Designing a minibinder against a SnoaL-like domain-containing protein

The binder covered one helix of its target, a SnoaL-like domain-containing protein, together with the neighbouring strands. This surface offered small alanines and branched hydrophobic side chains, bordered by charged residues and a histidine. Every structure and binding outcome described here was computed, and none was measured.

Target sequence: MDALTRTLKATIEAADHAITAEDFDELMKFYADDATLVVKPGLTVTGKDSIRRAFVAIAEHFNHSIVVRQGEMQVIPGADVALVVMETLLQATDKVGDKIEISRKATYVFRFIADQWLCAVDNSYGTTLLDNIVEP

Starting binder, 82 residues: SNNMTIRESIREFFKEELGFSDEEIEEIIELADRMGFDLDADDSEADQPLLDFLAVSMVLYMPEDEQDEGLERFERFFGRRR

Predicted starting complex, target first:
């Protein structure tokens, strides 16, 4: 694993830890100030204030039960930009007590800003397009 | 003239447009209150963080196949206030 991949993996793991712990102030350190969270295709929220409040809503909806883990990771580097494609496992219990386990391909766009890699676009929750395709 | 509060607009949209239960609507309102949004303000004063919170809350409660229609209705109901 090269140095960039190690750095981005550690950064994403710290964000997942913050989500699981519901430490959303710590989580905001993962994002650029003007970052966009893709909640689903057609619904995005921009800026740390909106992103933080989106995570509060998500955590409340899942009764504070969300655990996020990452699997296989691919890094496609640019100069001051890196694209990450990463398997994400989300576990939660809904309000009626049913367990939910979802495996998805998350996509992150990172920018190198002020000597650190910050997430500019977070598409961890909005990759449902292929799930809706009916195979012949 | 428009004299609806944000709280009244939330209730009207989620109940009348989307058919949410009173329990679901109260959960959304209680969380918005706890986060410090002023829901007694005129609905024309709804800021982007509030609108983002409401849109996220809407899709969390809705079946996936209804979410796109819900977002279109949301934008029609709230989107003129930006």
């Amino acid at each position: 694993m090269d140095a960039l991949t190690r750095t981005l993996k550690a950064t994403i793991e710290a964000a997942d830890h913050a989500i699981t712990a519901e430490d959303f102030d710590e989580l905001m350190k993962f994002y650029a100030d003007d970052a966009t969270l893709v909640v689903k295709p057609g619904l995005t929220v921009t800026g740390k204030d909106s992103i933080r409040r989106a995570f509060v809503a998500i955590a409340e909806h899942f009764n504070h039960s969300i655990v996020v883990r990452q699997g296989e990771m691919q890094v496609i580097p640019g100069a001051d930009v890196a694209l990450v494609v990463m398997e994400t496992l989300l576990q939660a219990t809904d309000k009626v007590g049913d367990k939910i386990e979802i495996s998805r391909k998350a996509t992150y766009v990172f920018r190198f800003i002020a000597d650190q890699w910050l997430c500019a676009v977070d598409n961890s929750y909005g990759t449902t397009l292929l799930d809706n395709i009916v195979e012949p | 003239s428009n004299n609806m509060t944000i709280r009244e607009s939330i209730r009207e949209f989620f109940k009348e447009e989307l058919g949410f239960s009173d329990e679901e609507i109260e959960e959304i309102i209680e969380l918005a209150d706890r986060m410090g949004f002023d829901l007694d303000a005129d609905d024309s004063e709804a800021d982007q963080p509030l609108l983002d919170f409401l849109a996220v809350s809407m899709v969390l409660y809705m079946p996936e196949d209804e979410q796109d229609e819900g977002l279109e209705r949301f934008e029609r109901f709230f989107g003129r206030r930006r």

Binder helix 3 supplied most of the interface. Its A55 and V59 lay against target L43, its F53, V56 and L60 covered target A54, A57 and I58, and its L60 and Y61 met target H61. Binder helix 2 and the following loop reached target R53, V56 and E60, while helix 4 reached target K40 and L43. Each mutant was made from the best binder so far, called the working design, and compared with it.

1. Swapped into the working design, Q67H left predicted binding about the same. The glutamine in binder helix 4 had rested against target K40 and hydrogen-bonded to it. Histidine kept the packing without the bond, which suggested that the bond was dispensable. The change was not kept.

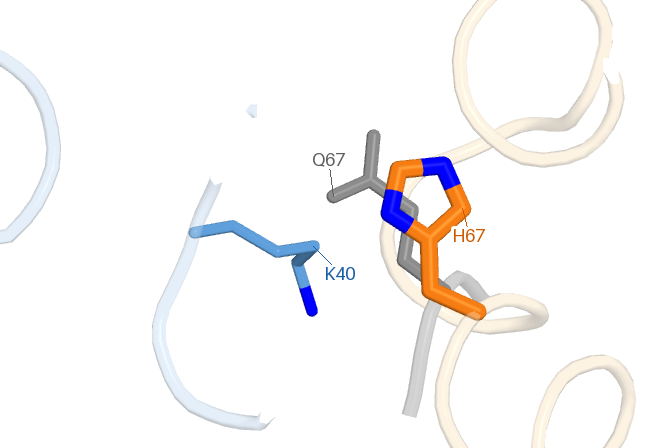
Q67H beside target K40, with the old side chain in gray, the new one in orange and the target in blue. Only one of the repeated predictions is pictured each time, with dashes for its possible hydrogen bonds; the text goes by what most predictions agree on, which may be fewer bonds.

2. Once the binder acquired Q67L, the complex was predicted to be far less stable. Leucine also touched target K40 without a hydrogen bond. Binder V59 and L71 lost target L43, although binder V59 gained target V39 and binder L31 gained target A57. Since histidine had shed the same bond harmlessly, the likelier costs were a nonpolar group beside a charge and the disturbed packing.

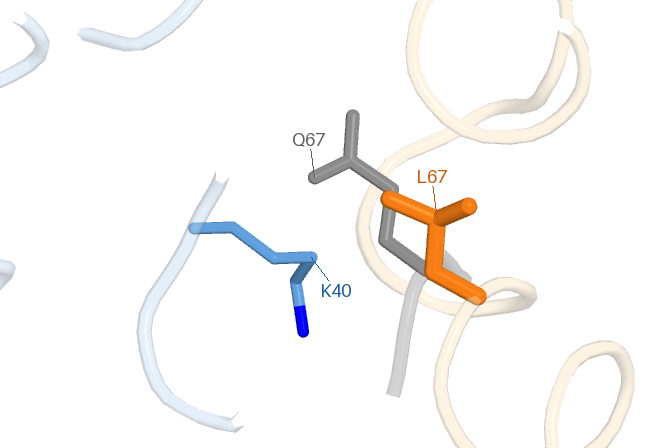
Q67L beside target K40.

3. In a word, the prediction for E64Q was neutral. The glutamate in binder helix 4 had made no lasting target contact, whereas glutamine touched target D131 and hydrogen-bonded to it. An exposed hydrogen bond often just replaces one to water, which may be why it added nothing. The starting binder remained the working design.

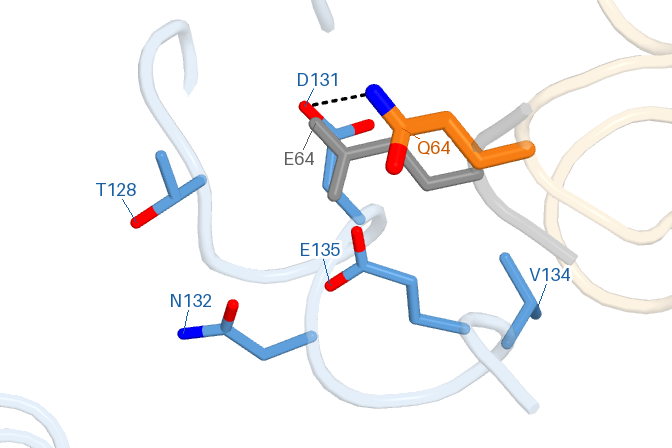
E64Q with target T128, D131, N132, V134 and E135.

4. Carrying F74L, the binder was predicted to bind better, and this mutant became the working design. Neither side chain at this helix 4 position held a contact with the target. Elsewhere, binder L31 gained target A57, while binder P49 and D52 lost their hold on target D49 and S50, respectively. The smaller residue may have let the binder's helices settle differently, but the contacts did not explain the gain.

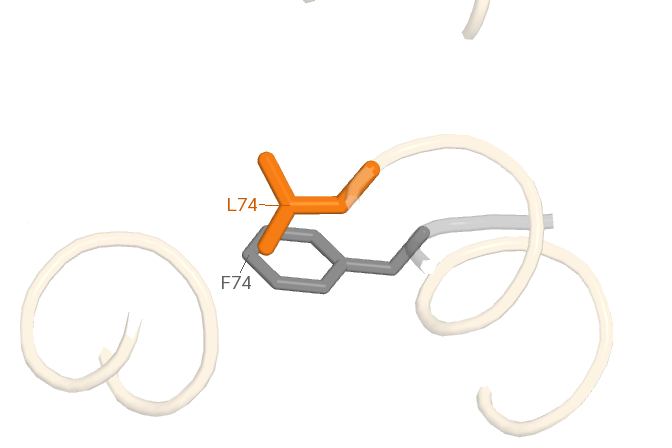
F74L, with no target residue near enough to draw.

5. L31M/R34Q/L60D/Y61R seemed to hurt predicted binding badly, and the mutant could not be placed reliably on the target. Binder L31 had touched target A57 and E60, and binder R34 had formed a salt bridge with that glutamate. Binder L60 had covered target A57, I58 and H61, with binder Y61 also against the histidine. Losing a charge pair and putting charges into a packed patch were both plausible costs.

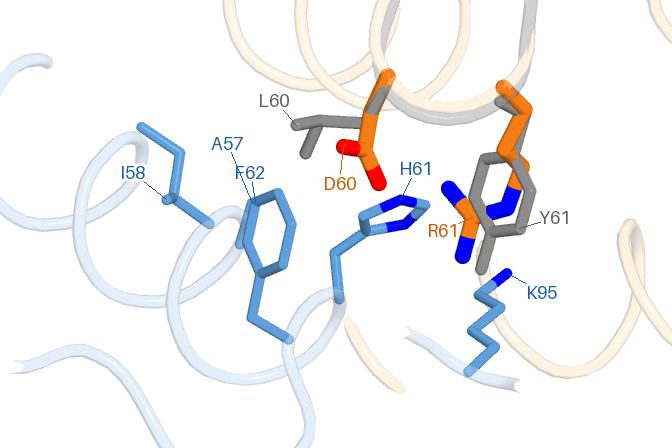
L60D and Y61R, overlaid on the earlier pose, with target A57, I58, H61, F62 and K95.

6. With F37Y applied, predicted binding was greatly reduced. The phenylalanine, in the loop after binder helix 2, had lain against target R53. Tyrosine kept that contact and added a hydrogen bond, while binder D52 regained its bond to target S50 and binder F53 touched target A57. These apparent gains did not account for the result, a reminder that extra contacts need not improve a design.

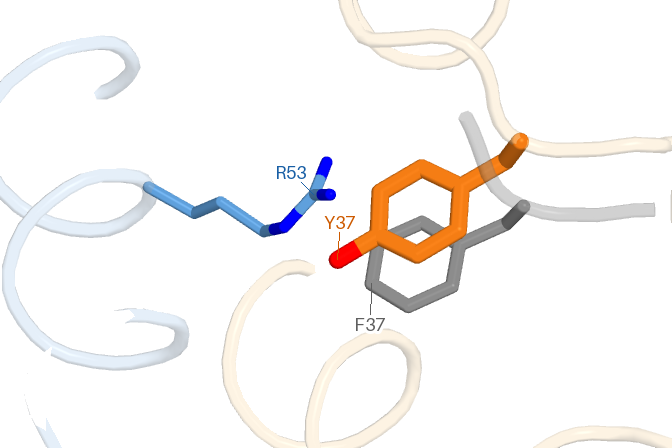
F37Y beside target R53.

7. Introduced into the working design, F37W/F53Y/L60H/E64A severely impaired modelled binding, and the binder shifted on the target. Binder W37 still met target R53, position 53 moved from target R53 to A57, and position 64 stayed out of contact. Binder H60 retained target I58 and H61 but lost A57. A polar ring may have suited that hydrophobic patch less than leucine, though no single change could be blamed.

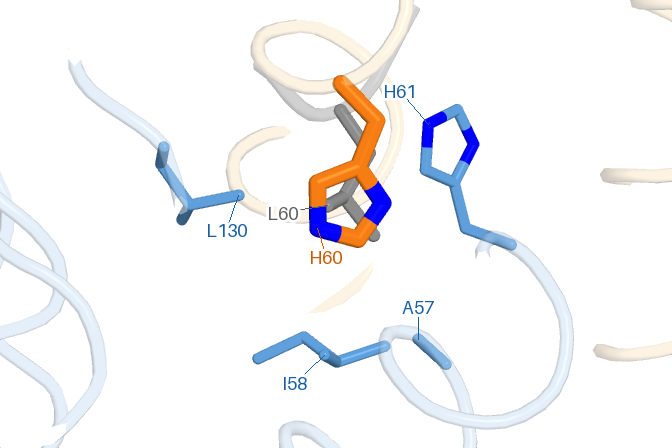
L60H with target A57, I58, H61 and L130.

8. Given F37L/F53Y/V56I/Y61F, the complex was expected to be much less stable, and no dependable arrangement emerged. Binder F37 and F53 had contacted target R53, binder V56 had met target A54, and binder Y61 had met target H61. Each change was chemically mild, so their joint effect suggested that shape mattered as well as hydrophobicity.

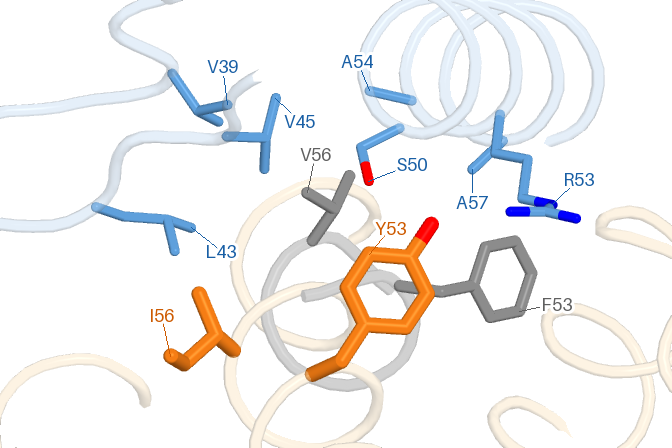
V56I and F53Y, overlaid on the earlier pose, with target residues including R53, A54 and A57.

9. Summed up in a word, the prediction for N2S/E30K/M35L/P49V was better, and all four changes entered the working design. Binder positions 2 and 30 had no lasting target contact before or after. In helix 2, L35 preserved methionine's packing against target R53 and V56 and its backbone hydrogen bond to that arginine. In helix 3, proline had only grazed target S50 and R53, whereas valine settled against target D49 and R53. Binder D52 also recovered its packing and hydrogen bond with target S50, and binder F53 regained target A57. Better seating of helix 3 was a reasonable inference, but no change was tested alone.

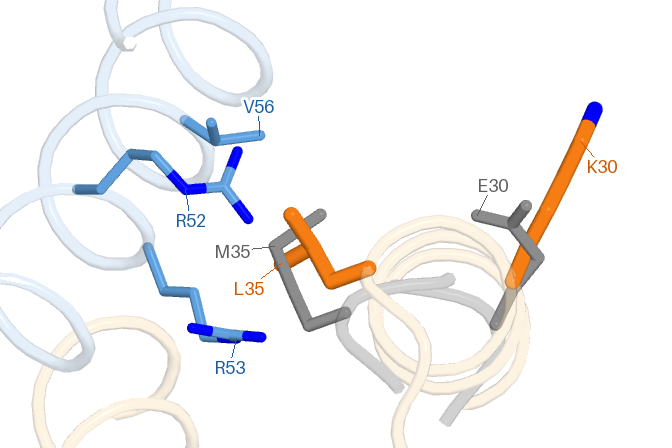
M35L and E30K with target R52, R53 and V56.

10. Carrying Y61R, the binder was predicted to bind far worse than the working design. The tyrosine in binder helix 3 had leaned on target H61, and with arginine no reliable complex was found. A flexible, charged side chain was probably a poor substitute for an aromatic ring against the histidine.

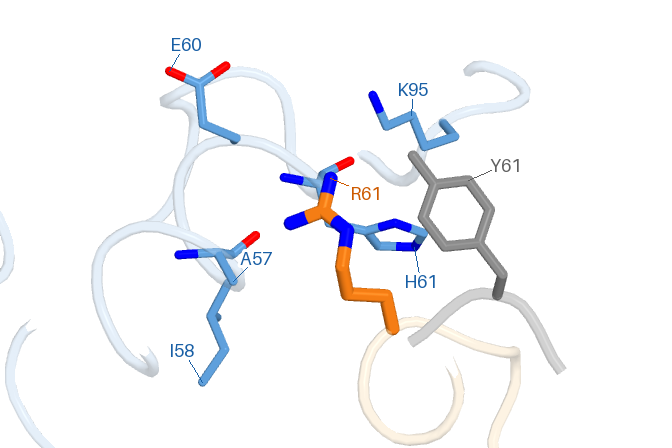
Y61R, overlaid on the earlier pose, with target A57, I58, E60, H61 and K95.

11. L35F/D52S/F53I/Y61D appeared to do great harm to computed binding, leaving the binder's position uncertain. The original residues had met target R53 and V56 (binder L35), V45 and S50 (binder D52), A57 (binder F53) and H61 (binder Y61). Size, shape and charge changed all along the target helix, so the causes could not be separated.

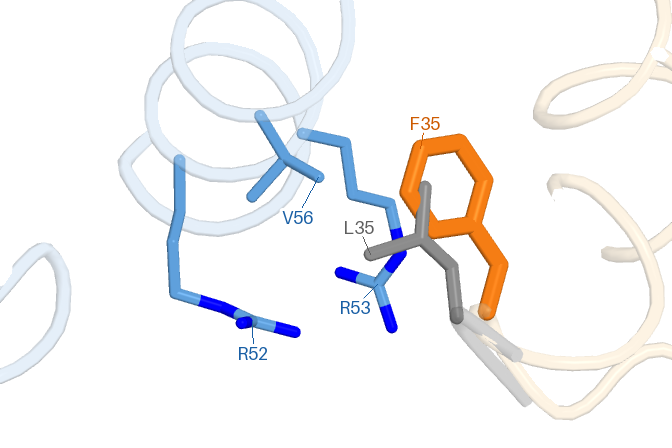
L35F, overlaid on the earlier pose, with target R52, R53 and V56.

12. With A55M in place, predicted binding fell sharply, and no convincing docked structure remained. The alanine in binder helix 3 had sat directly against target L43. Where a methyl group already reached the target, there was probably no room for methionine.

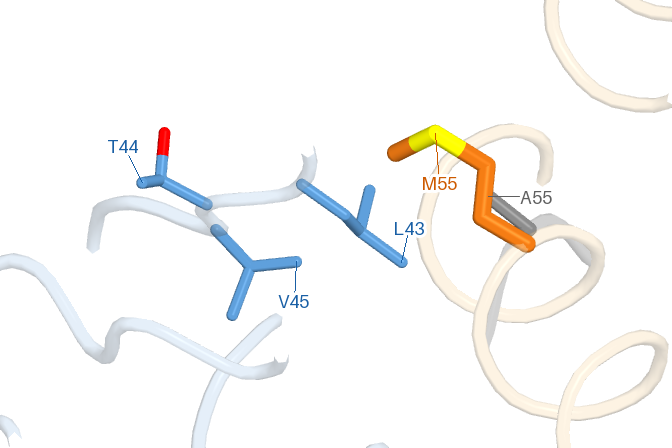
A55M, overlaid on the earlier pose, with target L43, T44 and V45.

13. Swapped into the working design, D68G strongly impaired predicted binding, and the binder had no clear placement. The aspartate in binder helix 4 had formed a salt bridge with target K40. Glycine removed that charge and also tends to destabilize helices, so either effect could have contributed.

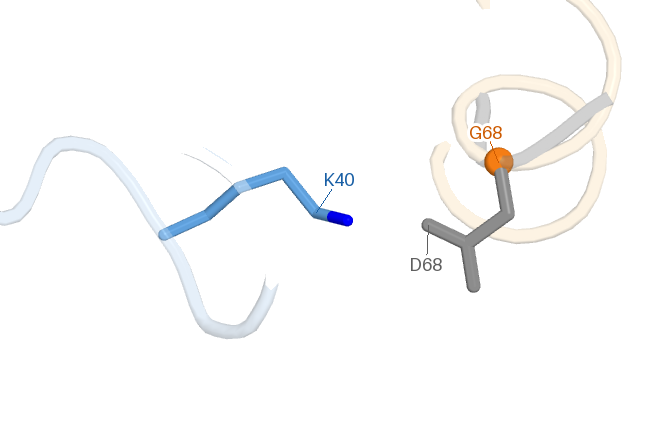
D68G, overlaid on the earlier pose, with target K40.

14. When the binder acquired A55F, the modelled complex was far less stable and its geometry doubtful. A bulky ring had replaced the methyl group facing target L43. Together with the methionine mutant, this suggested a size limit that applied to rigid and flexible side chains alike.

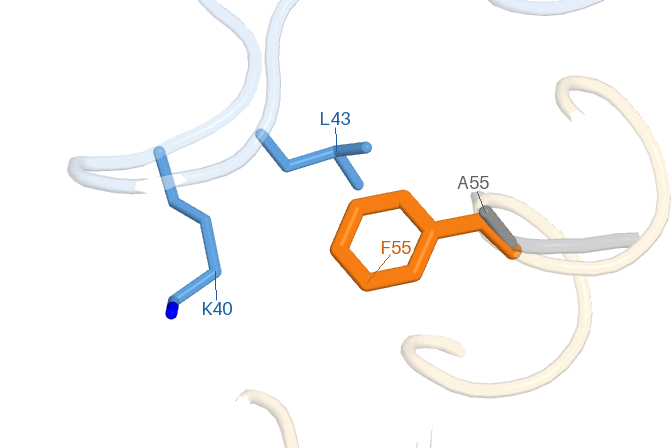
A55F, overlaid on the earlier pose, with target K40 and L43.

15. Put briefly, the prediction for Y61D was much worse. Aspartate removed the ring that had touched target H61, and the mutant found no trustworthy fit. Both charges had now fared poorly here, which pointed to lost aromatic packing more than to the sign of the charge.

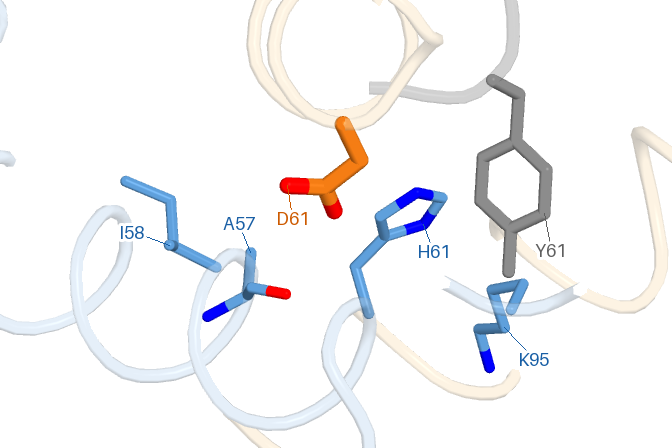
Y61D, overlaid on the earlier pose, with target A57, I58, H61 and K95.

16. Bearing Q67Y, the binder was expected to bind far worse. In this working design, binder Q67 touched target K40 without a steady hydrogen bond, and tyrosine did likewise, so the contacts offered no explanation. With histidine tolerated but leucine and tyrosine not, the position seemed to prefer a polar side chain of moderate size.

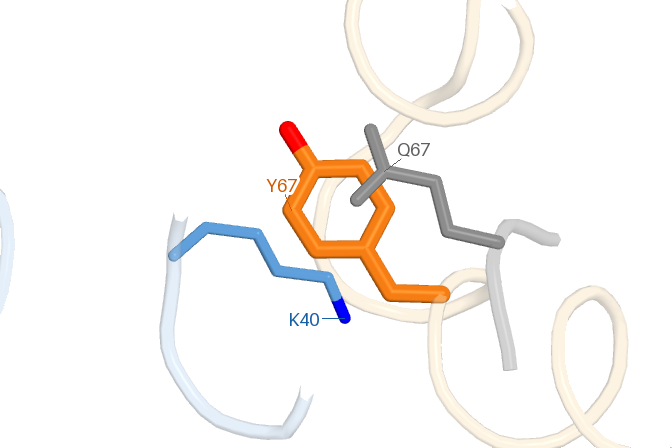
Q67Y beside target K40.

17. The L71R change seemed to hurt greatly in the prediction. The leucine in binder helix 4 had packed against target L43, whereas arginine found no lasting partner on the target. The binder shifted, losing the salt bridge from its E27 to target K95 and the contact of its Y61 with target H61. The leucine pair had probably helped to orient the whole binder.

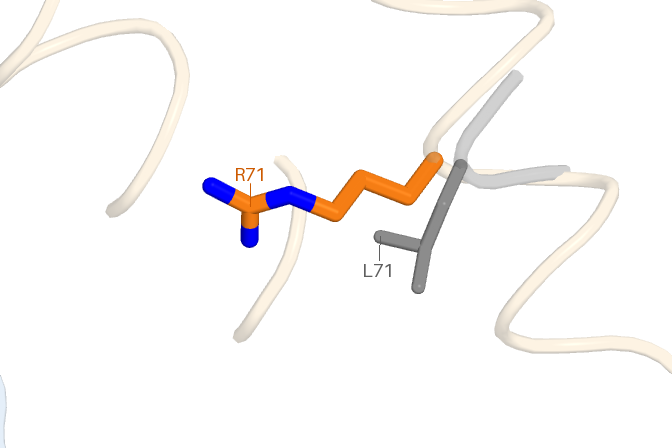
L71R, with the old binder overlaid on the new pose and no target residue near enough to draw.

18. With D52K/A55L/V59F/Y61G applied, computed binding was much reduced, and no credible binding mode appeared. Binder D52 had engaged target V45 and S50, binder A55 and V59 had shared target L43, and the valine had also touched target K40. Enlarging binder position 55 and removing the ring beside target H61 echoed earlier harmful changes, though each one's share here was unknown.

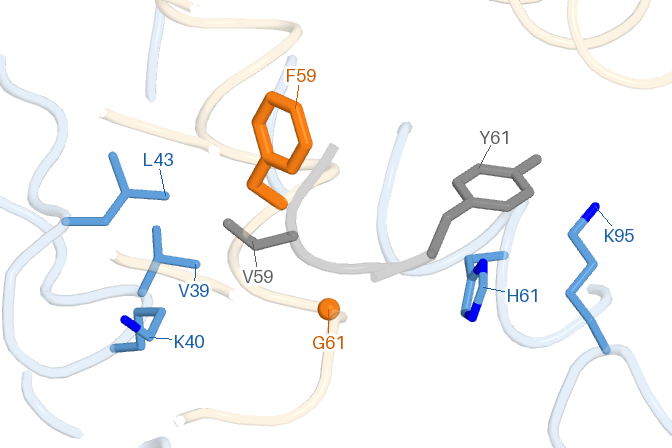
Y61G and V59F, overlaid on the earlier pose, with target V39, K40, L43, H61 and K95.

19. Once the binder took on V49N/V56L/D68Q/L71N, the complex was predicted to be far less stable, with no well-defined arrangement. Asparagines replaced binder V49, which had met target D49 and R53, and binder L71, which had met target L43. Leucine enlarged the residue facing target A54, and glutamine removed the charge paired with target K40. Any of these could have contributed.

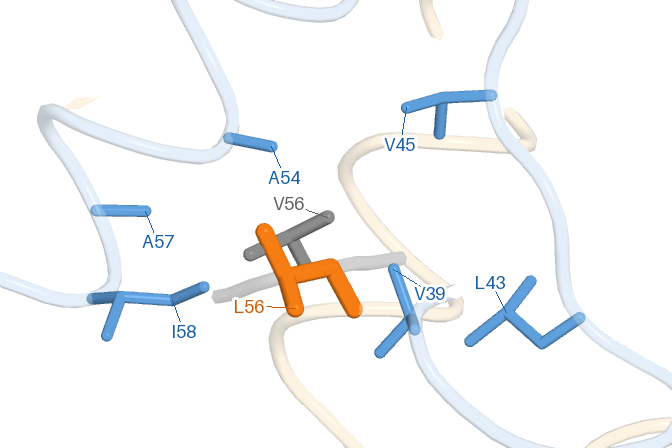
V56L with target V39, L43, V45, A54, A57 and I58.

The best design overall was mutant 9, which carried N2S/E30K/M35L/P49V/F74L. It was predicted to bind far better than the starting binder, and its interface was modelled with confidence.

Final binder: SSNMTIRESIREFFKEELGFSDEEIEEIIKLADRLGFDLDADDSEADQVLLDFLAVSMVLYMPEDEQDEGLERLERFFGRRR

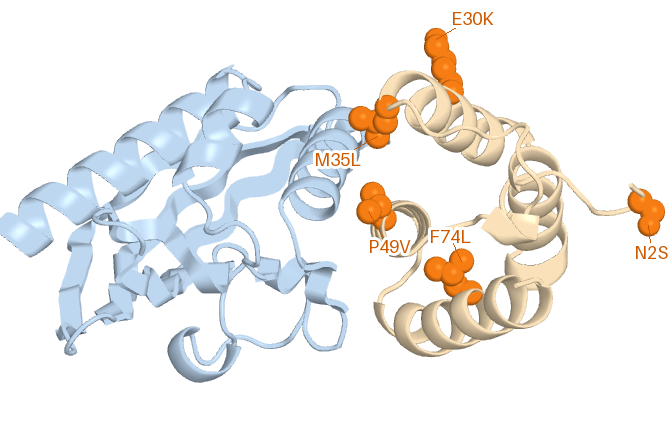
The final complex, with the target in pale blue, the binder in pale orange and the side chains changed from the start as orange spheres.

The predictions favored a closely fitted, largely hydrophobic binder helix 3. Single changes supported a small residue at binder position 55 against target L43 and an aromatic one at 61 against target H61. In helix 4, they supported a moderately sized polar residue at 67 and an acidic one at 68, both beside target K40, and a hydrophobic one at 71 against target L43. At binder loop position 37, phenylalanine was preferred to tyrosine against target R53, and away from the interface, leucine was preferred to phenylalanine at 74.

Other preferences were less certain because they came from combined changes. These were hydrophobic binder residues at 31, 35, 49, 53, 56 and 60 along the target helix, valine at 59 over the strands, aspartate at 52 beside target S50, and arginine at 34 opposite target E60. Binder E27 paired with target K95 but was never varied. The predictions argued against bulk at binder position 55, charge at 61 or 71, leucine or tyrosine at 67, and glycine at 68.